Mutating a minibinder against the eIF-4F 25 kDa subunit from Mamiellales

Target sequence: MGTDFHLFKEGIEPKWEDETCAKGGKWTYYVPKQKDGEELDESWLNLLLCMIGEQFSETTEVCGAVISVRQKQHRIALWTKTASSEPEQVAIGRHLKDILDIPESEKIGYMVHDDAIRLERRAKDRYTV

Starting binder: GLIEVWVLYPAELGMVVTIKIYEDERGVRTIDIIVRFDGEERMSLVSTDMNAVREFFRENMRVVAEELRELRRRRRAQ

The predicted pose of the binder on its target:
Amino acid sequence: MGTDFHLFKEGIEPKWEDETCAKGGKWTYYVPKQKDGEELDESWLNLLLCMIGEQFSETTEVCGAVISVRQKQHRIALWTKTASSEPEQVAIGRHLKDILDIPESEKIGYMVHDDAIRLERRAKDRYTV
Amino acid sequence: GLIEVWVLYPAELGMVVTIKIYEDERGVRTIDIIVRFDGEERMSLVSTDMNAVREFFRENMRVVAEELRELRRRRRAQ
Repeated sequence: MGTDFHLFKEGIEPKWEDETCAKGGKWTYYVPKQKDGEELDESWLNLLLCMIGEQFSETTEVCGAVISVRQKQHRIALWTKTASSEPEQVAIGRHLKDILDIPESEKIGYMVHDDAIRLERRAKDRYTV
Repeated sequence: GLIEVWVLYPAELGMVVTIKIYEDERGVRTIDIIVRFDGEERMSLVSTDMNAVREFFRENMRVVAEELRELRRRRRAQ
């Protein structure tokens, strides 16, 4: 069916209930169908290397990342600690677009974990870049 | 000294990748990576060269793809 890869700092579980991530959220990039195979792999490698090389300006905010490989739609998500810190999350989101070579015309959204749990299908992205 | 530890998990395999990052007093970073399948070390790298680190992860992704194809083939044969 599908495959997920989770890259997280030691001691952080990649789930909404984790104490470190409970007040956080995630940026999600829905990968266009044209970007597949080797190009998708290189995008993930760029993100992975940026994370372990501490190249995000807000290194303490980054919890981890997940790539979801699916036949219908691939996704890359970047998890952060503090949803309420808008300047930090927007800066991270813009940097993520640069890492993944996402054009300025394509928007990505930040979903707060707590909102997704409480509002389910009605939850909306808190930030967009 | 040791400054950060990351863990990478594939969802379907018993693979765990531990990534330790060390920085010495001059700011030189060493990346220490161990890939374990079902607890047994299968691949490893210790390097200060990020190009080597990238190639290591590219090879790991190739290995994962092969392991997943083999796993799915076995499941179909059952």

All structures and binding effects here are computed, not measured.

Binder P10, in the first strand, rests against target F5. Is the P10W variant predicted to bind more tightly than the starting sequence? Yes, more tightly. W10 keeps F5 and adds packing and a hydrogen bond with target T3, which probably helps. Binder M15 and F57 also gain contacts, while A11 and R72 lose hydrogen bonds. P10W enters the parent sequence.

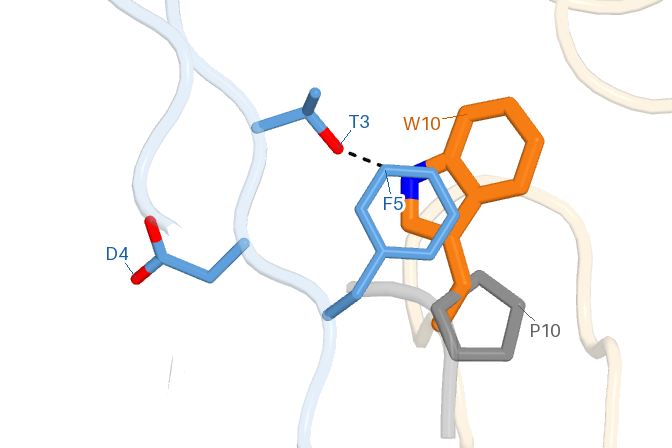
P10W beside target T3, D4 and F5, with the old side chain gray, the new one orange and the target's residues blue. Dashes in these pictures mark polar contacts in a single prediction; a bond that most other predictions lack is treated as absent in the text.

Binder E4, in the same strand, touches target K9. After the E4R mutation, does predicted binding go down? No, it stays level, and the parent is retained. R4 forms a salt bridge with target E54 but brings a positive charge near K9, so the effects may cancel.

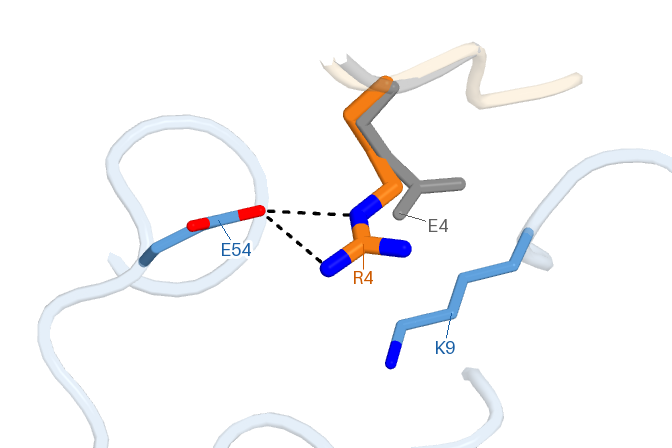
E4R with target K9 and E54.

Binder V7 makes a backbone hydrogen bond with target F8 and touches target E10. Does V7I favour or disfavour modelled binding? It does neither, so V7 stays. Isoleucine, another branched residue suited to strands, makes the same contacts.

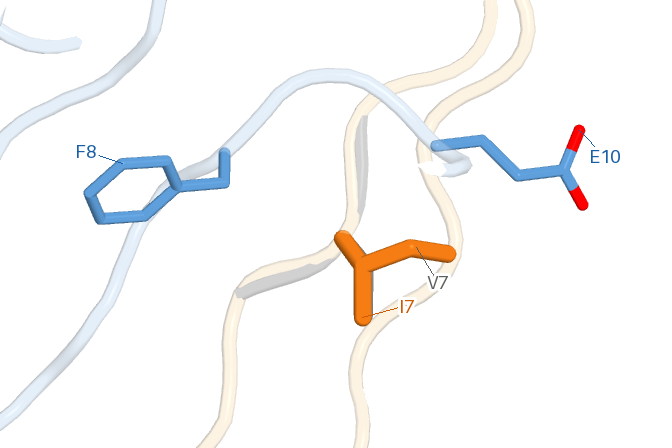
V7I with target F8 and E10.

Binder L8 lies against target L7. Is the L8K variant expected to bind more tightly than the parent sequence? No, far less tightly, and it is discarded. K8 only grazes target H6 and L7, and binder W10 loses its hydrogen bond. A charged side chain is probably a poor partner for this hydrophobic spot.

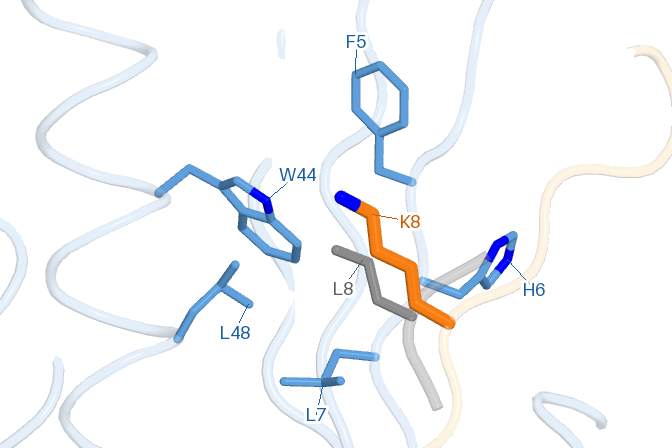
L8K with target F5, H6, L7, W44 and L48.

Binder V5 pairs its backbone with target E10, loop residue E12 brushes target G2 and T3, and helix residue R58 has a salt bridge to target E42 and touches L45. After V5H/E12N/R58Y, does predicted binding fall? Yes, steeply, so the parent stands. H5 keeps the pairing, N12 hydrogen-bonds to T3, and Y58 trades the salt bridge for a hydrogen bond. Losing that charge pair may hurt, but no mutation is tested alone.

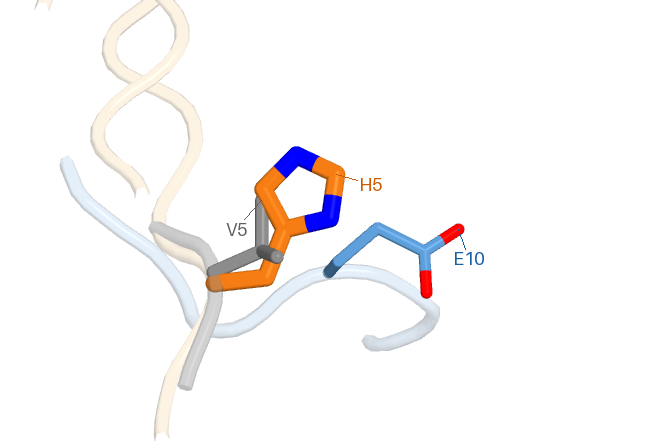
V5H with target E10.

Binder V7 meets target F8 through its backbone and packs against target E10. Does V7A favour or disfavour computed binding? It disfavours binding and is dropped. The backbone bond survives, but the E10 contact goes, as does binder W10's hydrogen bond. Since valine and isoleucine both serve, alanine is probably too small.

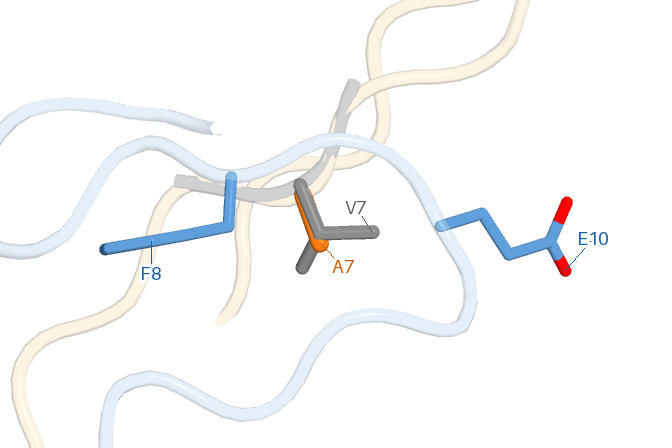
V7A with target F8 and E10.

Binder I19, in the second strand, touches I52 on the target's helix. Is the I19L variant predicted to bind more tightly than the parent? No, much less tightly, so I19 remains. L19 still reaches I52, while binder W10 loses its hydrogen bond and E4 gains a salt bridge to target K9. These shifts hardly explain so large a drop; side-chain shape may matter.

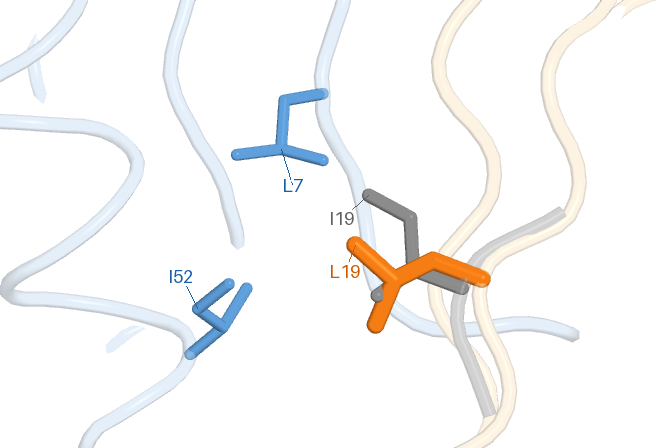
I19L with target L7 and I52.

Binder E4 carries a negative charge beside target K9. After E4Q, does modelled binding go down? No, it holds level, and the parent is unchanged. Neutral Q4 still touches K9, suggesting that charge matters little here.

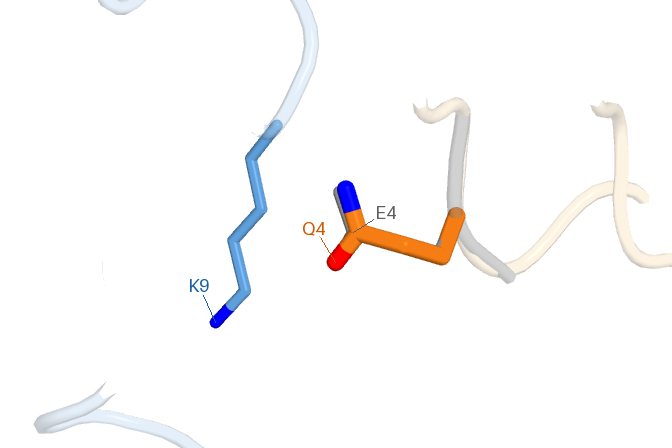
E4Q with target K9.

Binder Y9 pairs its backbone with target H6, I31 in the third strand has no steady contact, and helix residue M61 touches target D41 and L45. Does Y9R/I31Y/M61Q favour or disfavour predicted binding? It favours binding, and all three join the parent sequence. R9 keeps the pairing, Y31 reaches target I52, and Q61 hydrogen-bonds to the backbone of D41, although binder W10 loses its bond to target T3. Either new contact could help, but the credit cannot be divided.

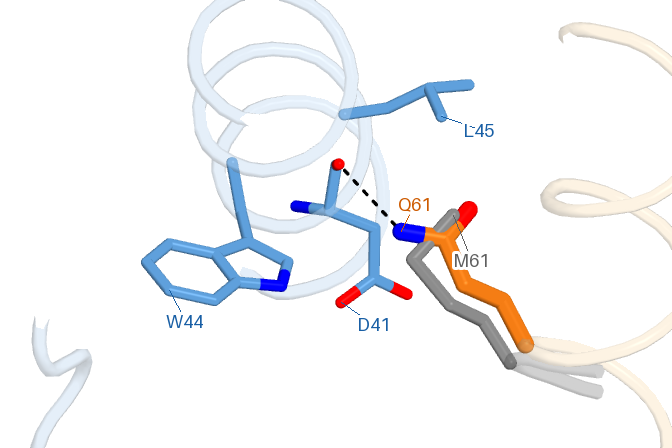
M61Q with target D41, W44 and L45.

In this parent, binder E4 still touches target K9. Is the E4Q variant expected to bind more tightly? No, just as tightly, so E4 stays. Glutamine again preserves the contact, consistent with a tolerant position.

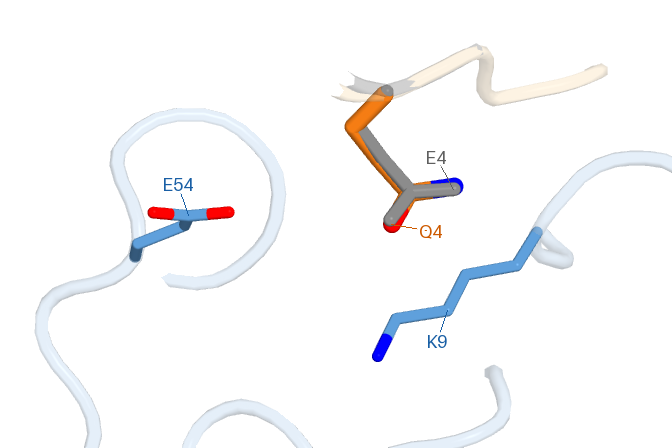
E4Q with target K9 and E54.

Binder R9 pairs with target H6, while E12 and Q61 hydrogen-bond to target T3 and D41, respectively. After R9H/E12V/Q61D, does computed binding drop? No, it stays level, and the parent is kept. H9 holds the backbone pairing, V12 only skims T3, and D61 sits near the like-charged D41. The two lost hydrogen bonds may be dispensable, or the mutations may offset one another.

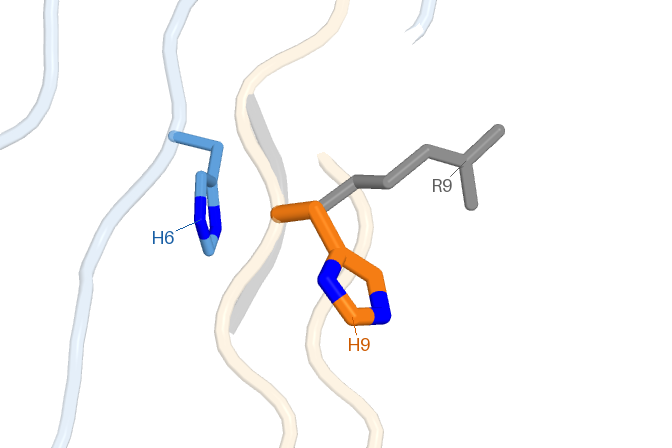
R9H with target H6.

Binder I19 now shares target I52 with binder Y31. Does I19L favour or disfavour modelled binding in this setting? It disfavours binding and is rejected. L19 keeps I52; binder L8 and M50 gain contacts, V64 loses target F5, and E4 nears the like-charged target E54. No clear cause emerges, but losses in two parents suggest that isoleucine's branching fits better.

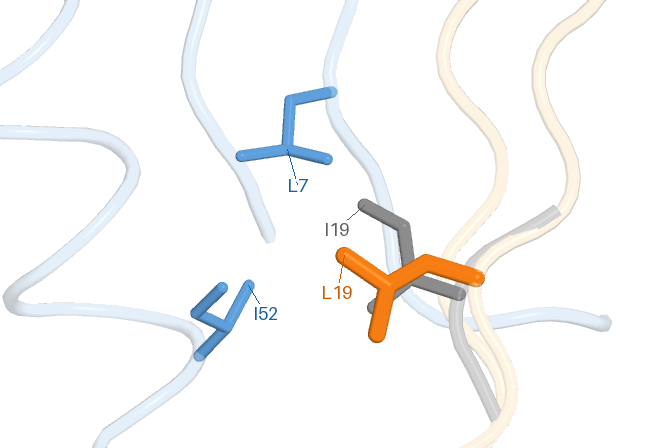
I19L with target L7 and I52.

Binder R9 pairs with target H6. On the binder's helix, R54 has a salt bridge to target E42, a hydrogen bond to N46 and contact with L49, while F57 covers target L45 and L48. Is the R9W/R54L/F57Q variant predicted to bind more tightly than the parent? No, less tightly, so it is set aside. W9 adds packing with target H6, F8 and P14, but L54 loses both polar links, and Q57 puts an amide against the leucines. Binder Y31 and Q61 also lose packing. The helix mutations are plausible causes, though neither is isolated.

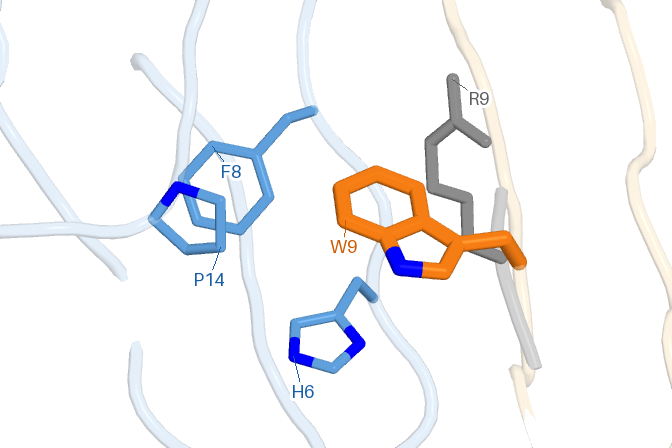
R9W with target H6, F8 and P14.

Binder Q61 touches target D41 and hydrogen-bonds to its backbone. After Q61Y, does expected binding go down? Yes, it goes down, and Q61 is retained. Y61 contacts target D41, W44 and L45 but lacks the hydrogen bond, and binder V64 loses target F5. The design containing D61 tolerated both losses, so the ring's bulk may be the problem.

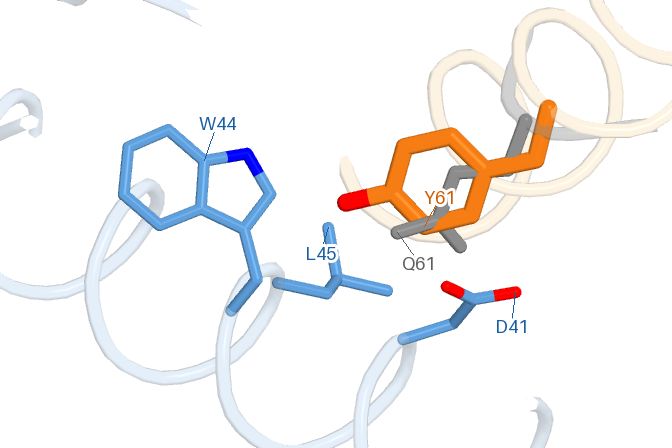
Q61Y with target D41, W44 and L45.

Binder E4 touches target K9, W6 nestles among target L7, F8, K9, M51 and I52, and R75, late in the helix, meets target M1. Does E4Y/W6I/R75M favour or disfavour predicted binding? It strongly disfavours binding, and the parent stands. Y4 and I6 only graze the target, M75 has no steady contact, and binder V7 and I19 lose their grip. Removing the large tryptophan may unseat the strand, though this design alone cannot show that.

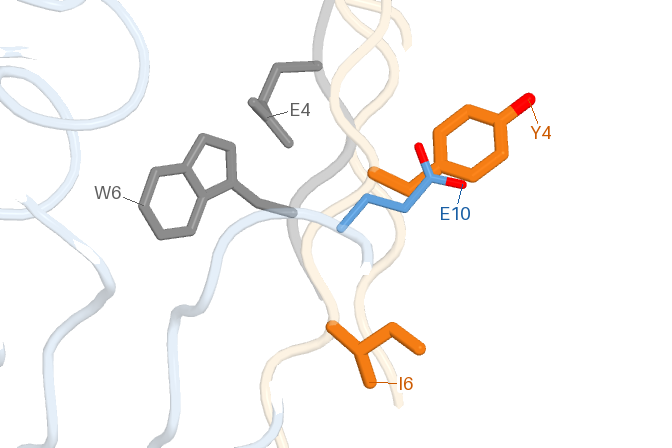
W6I and E4Y near target E10, with the old binder laid onto the new pose.

Binder R72, on the helix, has no steady target contact in this parent. Is the R72A variant computed to bind more tightly? No, just as tightly, so R72 stays. A72 makes no lasting contact either, although binder L71 now touches target M1. This side chain seems to contribute little.

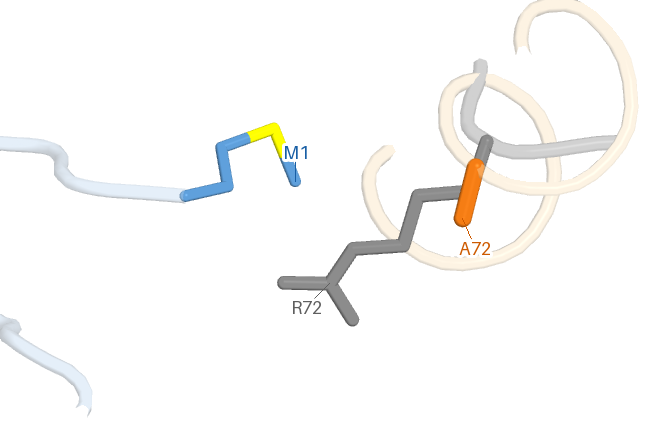
R72A with target M1.

Binder W6 spans L7, F8 and K9 on the target's strand and M51 and I52 on its helix. After W6I alone, does predicted binding fall? Yes, sharply, and W6 is kept. I6 reaches only L7 and I52, and binder V7 loses target E10. Isoleucine apparently cannot fill the space the broad ring occupies, which could account for much of the loss with E4Y/W6I/R75M.

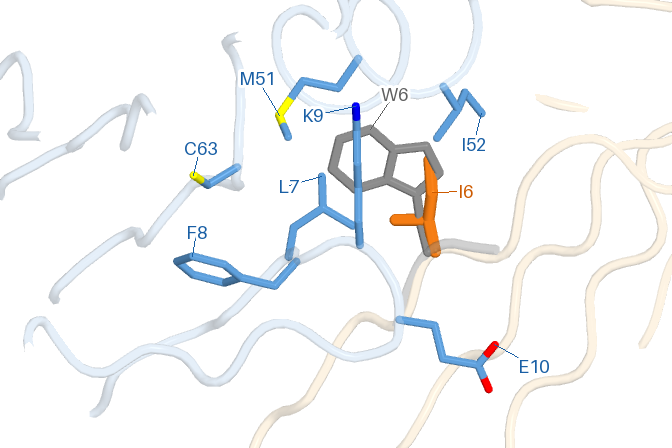
W6I with target L7, F8, K9, E10, M51, I52 and C63.

Binder W10 lies against target T3 and F5, without a hydrogen bond in this parent. Does W10N favour or disfavour modelled binding? It favours binding and is carried forward. N10 keeps F5 and hydrogen-bonds to both T3 and the backbone of target D4. Hydrogen bonding, which proline's side chain cannot offer, probably matters more here than size.

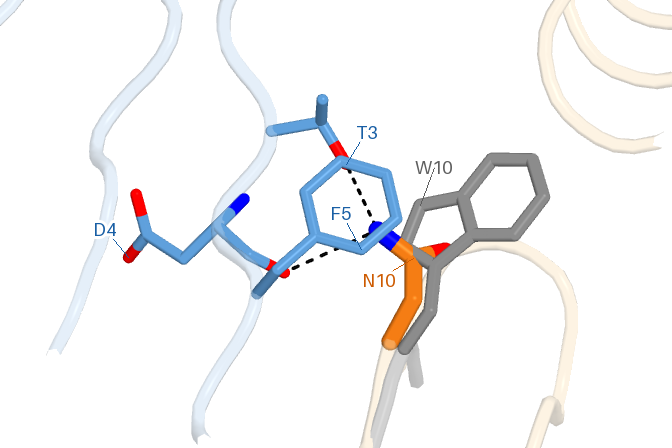
W10N with target T3, D4 and F5.

The best design overall carries Y9R/P10N/I31Y/M61Q and is predicted to bind far better than the start, with a confidently modelled interface.

Final binder: GLIEVWVLRNAELGMVVTIKIYEDERGVRTYDIIVRFDGEERMSLVSTDMNAVREFFRENQRVVAEELRELRRRRRAQ

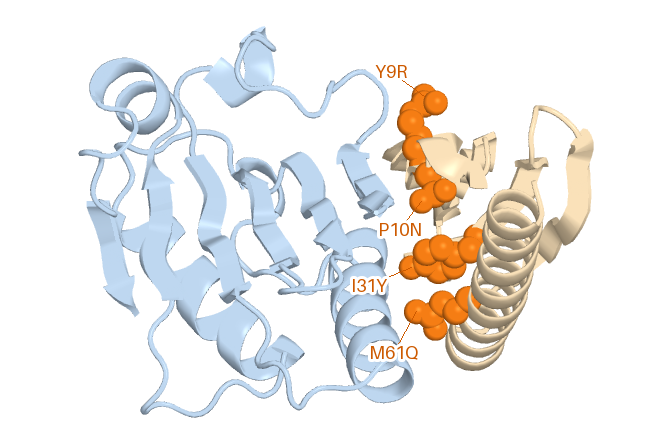
The final complex, with the target pale blue, the binder pale orange and side chains that differ from the start as orange spheres.

The predictions favour a binder strand whose positions 5, 7 and 9 pair their backbone with target E10, F8 and H6. Along it, they favour tryptophan at 6 between the target's strand and helix, valine or isoleucine at 7, hydrophobic leucine at 8, and asparagine at 10 for hydrogen bonds to target T3 and D4. Target I52 is best met by isoleucine at binder position 19, accompanied by I21 and Y31.

On the binder's helix, the favoured design keeps R54 and R58 against target E42, F57 over target L45 and L48, and Q61 beside target D41, though the evidence for the first three comes only from combined mutations. Binder positions 4 and 72 appear tolerant. The predictions argue against shrinking W6 or V7, placing lysine at 8, swapping I19 for leucine, or putting tyrosine at 61.